Minibinder variants against an archaeal RelE/StbE toxin

A phenylalanine on a strand of the target meets the starting binder in two ways: its backbone pairs with the binder's first strand, and it packs against both that strand and the first helix. The target is an archaeal mRNA interferase toxin of the RelE/StbE family, from a type II toxin-antitoxin system, and the binder has 79 residues. All complexes here are computer models, so every binding outcome is predicted rather than measured.

Target: MQYKFEIKPKLEKKLKKIKNKDYAMFKAVRDKVGAIIKNPYHYNPLRYDLKGLRRVHIGKSHVLVFEIDEPLKTIRFLDLGHHDEIYGKRRSGF

Starting binder: MILAMLRYENVEIYLIPKDGRIRVAQRGSVSTDTLRFLIDFALRVKKRIKISVLREEGGLSESEAESVVDSLFEDVEFQ

Predicted structure:
């Protein structure tokens, strides 16, 4: 049985915005979503403090957040954010 | 056969290829604007997956795979 894919409203709103304002980013997200659906377990969780959440880089500046709900056979795409917003700023005022 | 199965909130949306077109079946309600966006995005994702399969399993170049996939969807319209 193939995976369903789910788009959270937060991500849907951001995708609508970038489709109009940053089409290159929109295409990059589309391509990554396809790669994830084709091989969802290729992308390991990046942080254990957010159990089950997975993050992948989109270009140099953005991160796509998703999770795999195996009981429901669903890949749930949660959010797209700027690297600084997702991981926090690396520089804290050294 | 189901081309895509989508979820958005409590709504389920199914894209079903039939007779050279794609039919939409859904459980639950969502605005027409959101529905159109989700369908369009899902189709774009599915085309990308088909391109990847043609490259990896079929041995086609990116441009060859794109041409094949674009021609497969050229005559498909929602009704």
């Amino acid at each position: 049985m193939q995976y369903k894919f789910e788009i959270k409203p937060k991500l849907e709103k951001k995708l609508k915005k970038i489709k109009n304002k940053d089409y290159a980013m929109f295409k990059a997200v589309r391509d990554k979503v396809g790669a994830i659906i084709k091989n969802p377990y290729h992308y390991n969780p990046l942080r254990y403090d957010l159990k089950g959440l997975r993050r992948v880089h989109i270009g140099k500046s953005h991160v796509l957040v998703f999770e795999i709900d195996e009981p429901l056979k669903t890949i749930r795409f949660l959010d797209l954010g700027h690297h600084d917003e997702i991981y926090g700023k690396r520089r804290s005022g050294f | 056969m189901i081309l895509a199965m989508l979820r958005y909130e409590n709504v389920e949306i199914y894209l079903i290829p039939k007779d050279g077109r794609i039919r939409v079946a859904q459980r639950g309600s969502v605005s027409t604007d959101t529905l159109r966006f989700l369908i369009d995005f899902a189709l774009r994702v599915k085309k990308r997956i088909k391109i990847s399969v043609l490259r990896e399993e079929g041995g086609l170049s990116e441009s060859e795979a794109e041409s094949v996939v674009d021609s497969l969807f050229e005559d498909v319209e929602f009704q």

Each variant mutates the reference, meaning the best binder so far, beginning with this starting sequence.

1. K50E+V53N changes two helix residues: Lys50 has no steady target contact, and Val53 grazes target Lys38. The effect on binding is a probable impairment, and a large one. The model finds no reliable placement for the binder. These sparse contacts do not explain the loss, though asparagine may weaken the helix.

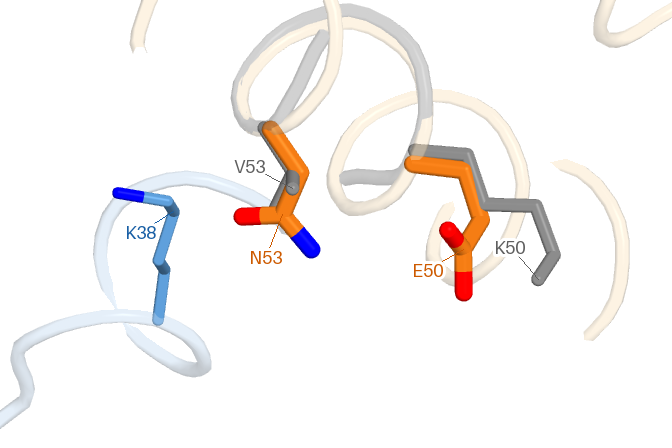
K50E+V53N laid onto the reference pose near target Lys38, with old side chains gray, new ones orange and the target blue. Dashes in these pictures mark polar contacts in a single prediction; a bond that most other predictions lack is treated as absent in the text.

2. L6Y enlarges a strand leucine that rests on target Phe5. Taken on its own, it appears to disfavor binding in the model. Tyr6 lies against target Pro9 and Glu12 instead, and binder Arg7 loses its backbone hydrogen bonds to target Phe5 and Ile7. The larger ring probably shifts the strand pairing.

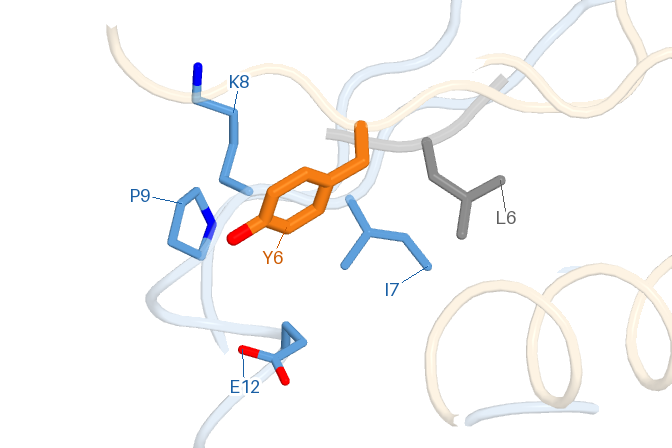
L6Y with target Ile7, Lys8, Pro9 and Glu12, the old binder laid onto the new pose.

3. L38F+V45L enlarges two helix residues, Leu38 against target Ile7 and Val45 against target Val33. If I had to sum up the prediction in a word, it'd be worse, and by far. No dependable pose emerges. Crowding is plausible, but neither mutation can be blamed separately.

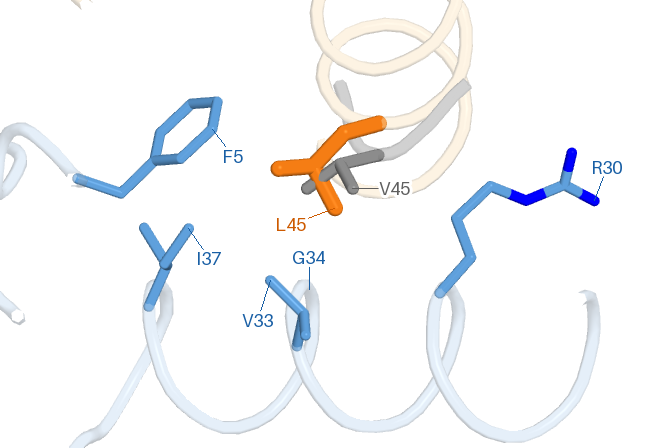
V45L with target Phe5, Val33, Gly34 and Ile37.

4. R7M+R48N replaces strand Arg7 and helix Arg48, which form salt bridges with target Glu6 and Asp31, respectively. Relative to the reference, the pair is predicted to be neutral for binding. Met7 keeps the backbone bonds and Asn48 hydrogen-bonds to target Asp31, suggesting that these two salt bridges are replaceable.

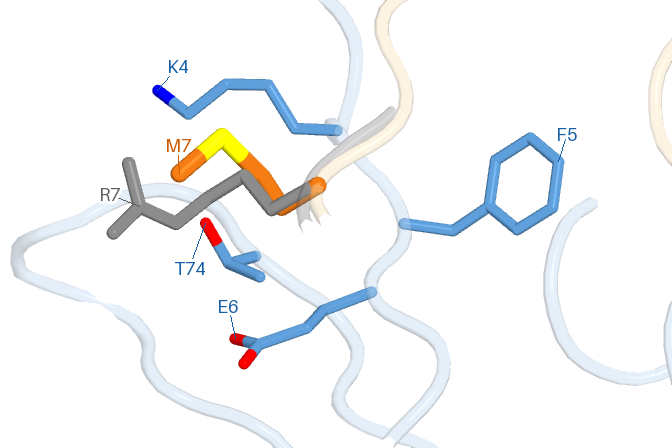
R7M with target Lys4, Phe5 and Glu6.

5. R44E reverses the charge of a helix arginine that hydrogen-bonds to target Tyr23, leans on target Phe26 and Arg30, and lies near target Lys19. Computed against the reference, the outcome is flat. Glu44 forms a salt bridge with target Arg30, but the Tyr23 and Phe26 contacts go, as does binder Asp40's bridge to target Lys19. Gains and losses may cancel.

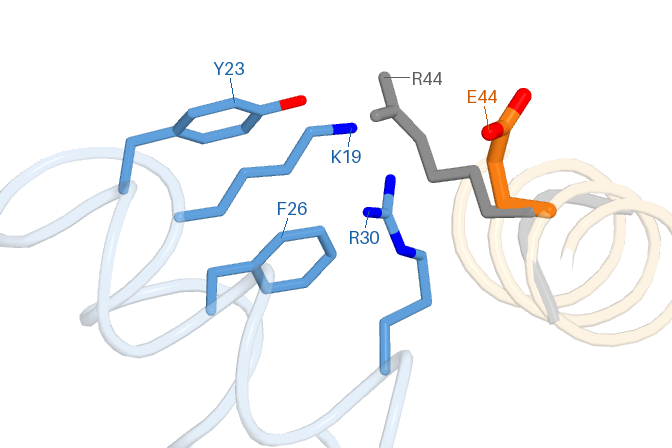
R44E with target Lys19, Tyr23, Phe26 and Arg30.

6. M5E puts an acid where strand Met5 lies against target Lys4 and pairs with the backbone of target Phe5. The prediction is a probable wash. Glu5 keeps both contacts, although binder Arg7 loses its bridge to target Glu6. The backbone seems to matter more here than the side chain.

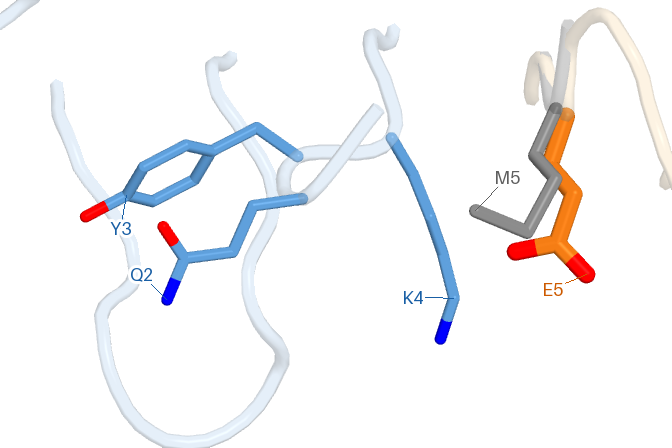
M5E with target Gln2, Tyr3 and Lys4.

7. K46R keeps the charge of a helix lysine that brushes target Gln2 and Phe5. By itself, it appears binding-neutral in the model. Arg46 only skims target Gln2, probably too little contact to matter.

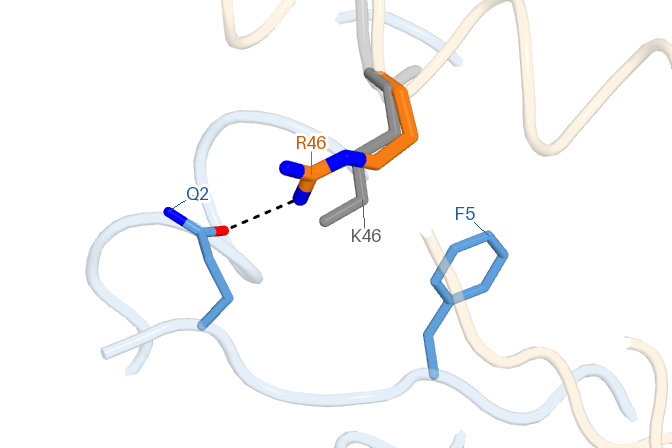
K46R with target Gln2 and Phe5.

8. Y8L replaces a strand tyrosine that covers target Pro9 and Glu12 and hydrogen-bonds to the latter. In a word, predicted binding is worse, and greatly so. Leu8 retains the packing but cannot make the hydrogen bond, and binder Asp40 and Arg44 lose polar contacts. The hydroxyl-bearing ring likely supplies something that a plain hydrophobic group cannot.

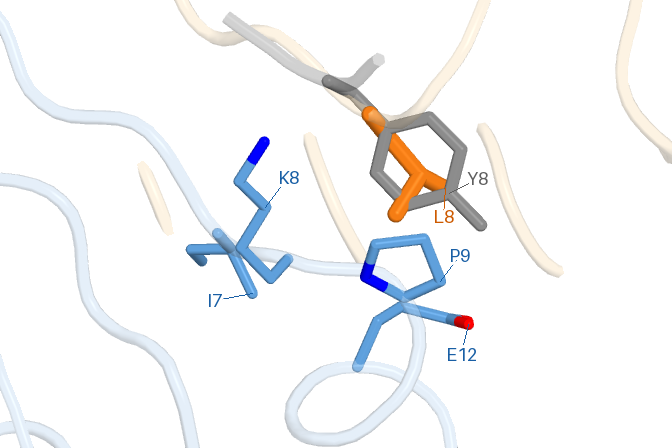
Y8L with target Ile7, Lys8, Pro9 and Glu12.

9. M5W+F37L alters Met5, beside target Lys4, and helix Phe37, nestled among target Glu12, Leu15, Lys16 and Phe26. Relative to the reference, the pair is expected to be detrimental to binding. Trp5 preserves its contacts, whereas Leu37 no longer reaches target Phe26, and salt bridges to target Glu6 and Lys16 disappear. Lost aromatic packing may be responsible, though neither mutation is tested alone.

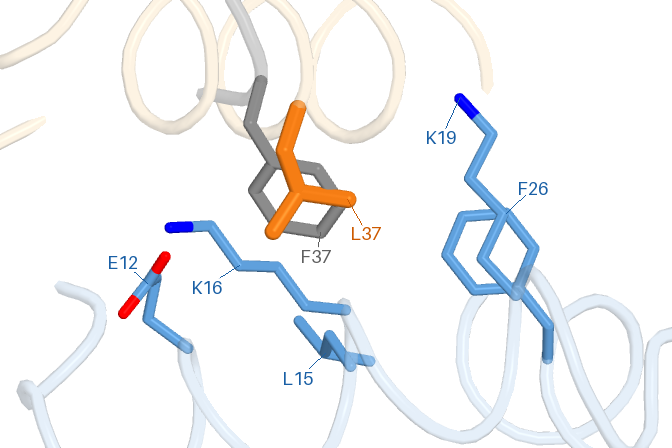
F37L with target Glu12, Leu15, Lys16 and Phe26.

10. F41I shrinks the helix phenylalanine that spans target Ile7, Leu15, Phe26, Arg30 and Val33. The computed outcome against the reference is strongly negative. Ile41 touches only target Ile7, so the shorter, branched side chain probably leaves this largely hydrophobic pocket underfilled.

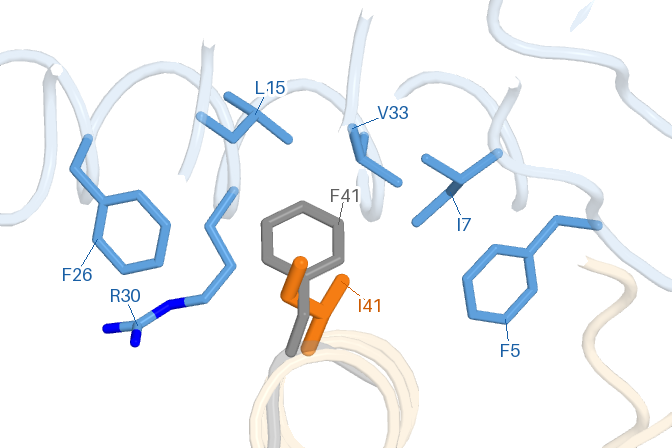
F41I with target Ile7, Leu15, Phe26, Arg30 and Val33.

11. L6Y+F37M changes Leu6, on target Phe5, and Phe37, beside target Leu15 and Phe26. The prediction is a probable impairment, a severe one. The binder cannot be placed with confidence. L6Y alone costs less, so losing the ring at 37 likely adds to the damage.

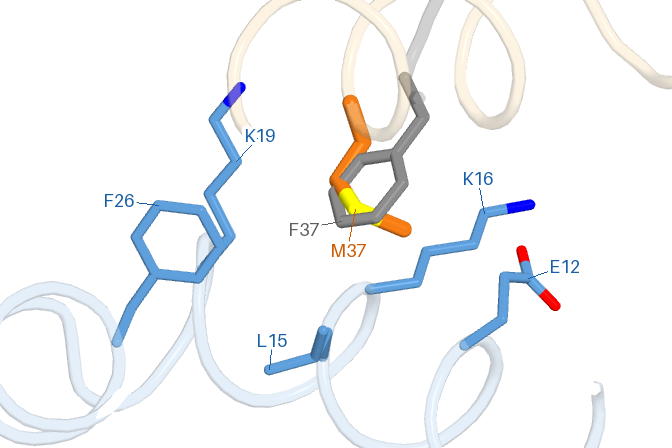
F37M with target Glu12, Leu15, Lys16 and Phe26.

12. D33P+R44M removes two helix charges: Asp33, bridged to target Lys16, and Arg44, against target Tyr23, Phe26 and Arg30. Taken together, they appear binding-neutral in the model. Pro33 makes no lasting contact, while Met44 still lies on target Phe26 and Arg30. Relief of charge repulsion may offset the lost polar contacts.

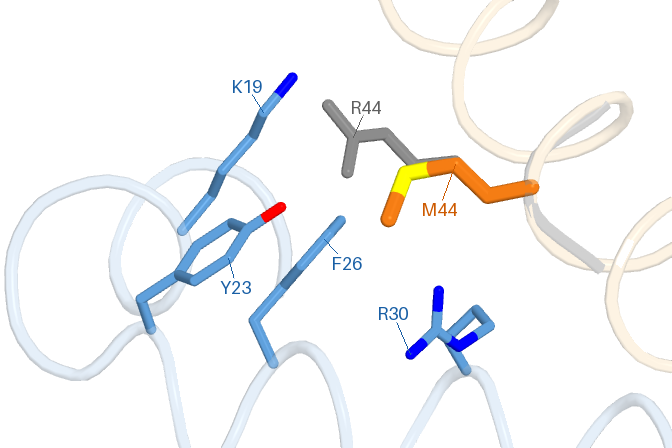
R44M with target Lys19, Tyr23, Phe26 and Arg30.

13. L38Y puts a ring where helix Leu38 meets target Ile7. My one word for the prediction is worse, by a wide margin. No trustworthy pose is found. Both variants with an aromatic residue at 38 behave this way, suggesting that space there is tight.

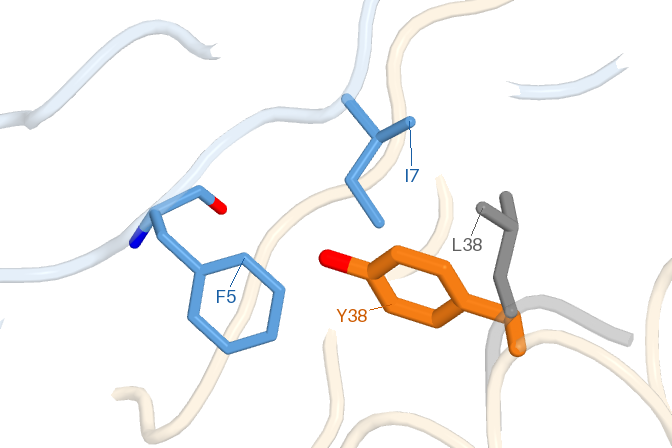
L38Y with target Phe5 and Ile7.

14. F41R places a charge where Phe41 contacts target Ile7, Leu15, Phe26, Arg30 and Val33. Relative to the reference, it is predicted to be highly detrimental. The model settles on no convincing complex. Burying a positive group among hydrophobic residues, next to target Arg30, is probably costly.

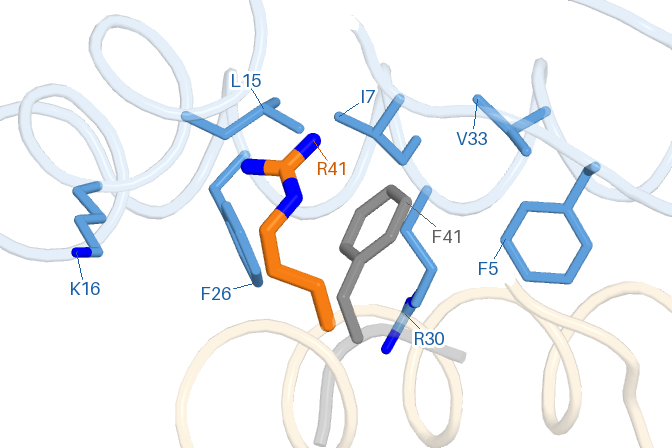
F41R laid onto the reference pose, with target Ile7, Leu15, Phe26, Arg30 and Val33.

15. Y8R exchanges Tyr8, the partner of target Pro9 and Glu12, for arginine. Computed against the reference, the outcome is sharply negative. Arg8 gains a salt bridge to target Glu12, but both it and binder Glu9 lose contact with target Pro9. Alongside Y8L, this suggests that the position needs packing and hydrogen bonding together.

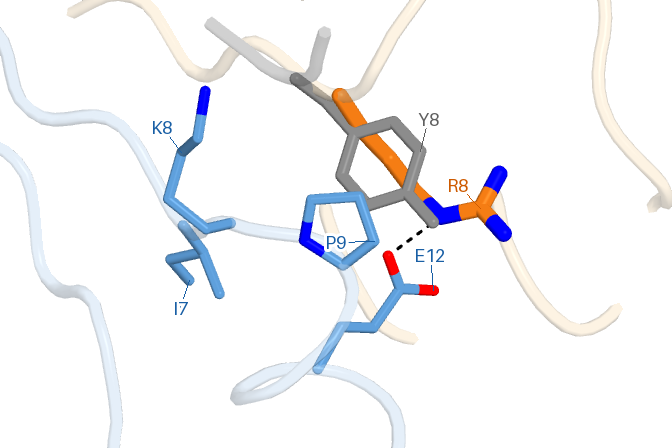
Y8R with target Ile7, Lys8, Pro9 and Glu12.

16. A4Q lengthens a strand alanine that has no steady target contact. The prediction is a probable improvement. Gln4 hydrogen-bonds to the backbone of target Tyr3 and rests on target Phe5, which also gains binder Val45 as a neighbor while losing binder Ala42. Glutamine likely helps by extending the interface along the strand. This variant becomes the reference, the first to replace the start.

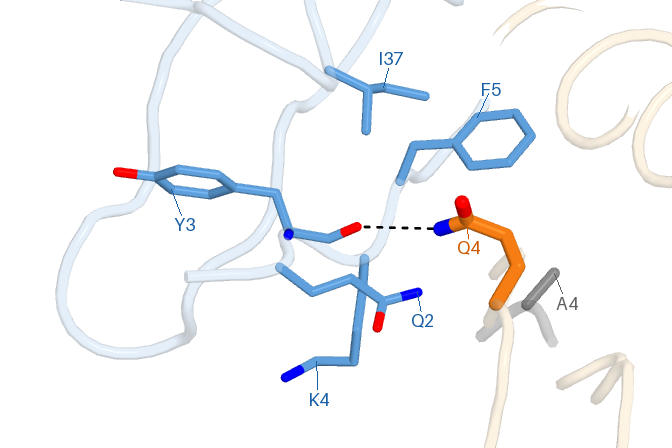
A4Q with target Gln2, Tyr3, Lys4 and Phe5.

17. R44E+K46Q, added to A4Q, changes Arg44, against target Tyr23, Phe26 and Arg30, and Lys46, which grazes target Gln2. As a pair, they appear to favor binding in the model. Glu44 turns repulsion from target Arg30 into a salt bridge, while Gln46 scarcely reaches target Gln2. Less positive charge may suit this basic surface, but R44E alone is neutral in the starting design and K46Q is never isolated, so neither gets sole credit. Both are kept.

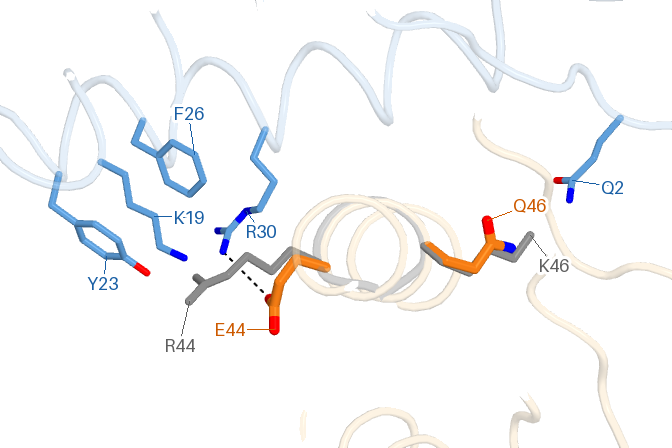
R44E+K46Q with target Gln2, Lys19, Tyr23, Phe26 and Arg30.

The best design overall is A4Q+R44E+K46Q, predicted to bind far better than the start, with a confidently modelled interface.

Final binder: MILQMLRYENVEIYLIPKDGRIRVAQRGSVSTDTLRFLIDFALEVQKRIKISVLREEGGLSESEAESVVDSLFEDVEFQ

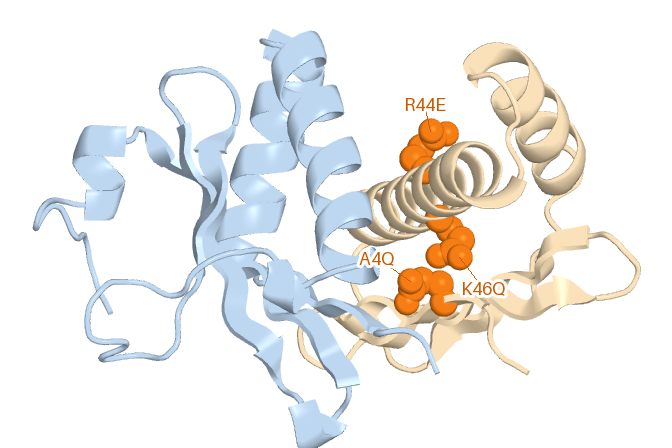
The final complex, with the target pale blue, the binder pale orange and side chains that differ from the start as orange spheres.

The predictions favor a binder whose strand pairs with target Phe5 and Ile7 through the backbones of positions 5 and 7, where side chains can vary. Along that strand they prefer glutamine at 4 to reach target Tyr3 and Phe5, leucine at 6 to preserve the pairing, and tyrosine at 8 to cover target Pro9 while hydrogen-bonding to target Glu12.

On the helix, they favor phenylalanine at 41 to fill the pocket around target Leu15, Phe26 and Val33, probably another at 37, and modest aliphatic residues such as Leu38 and Val45. Glu44, facing target Arg30, is favored in the company of Gln46 and Gln4, while several peripheral salt bridges seem replaceable. The models argue against tyrosine at 6, rings at 38, a smaller or charged residue at 41, leucine or arginine at 8, and the K50E+V53N pair.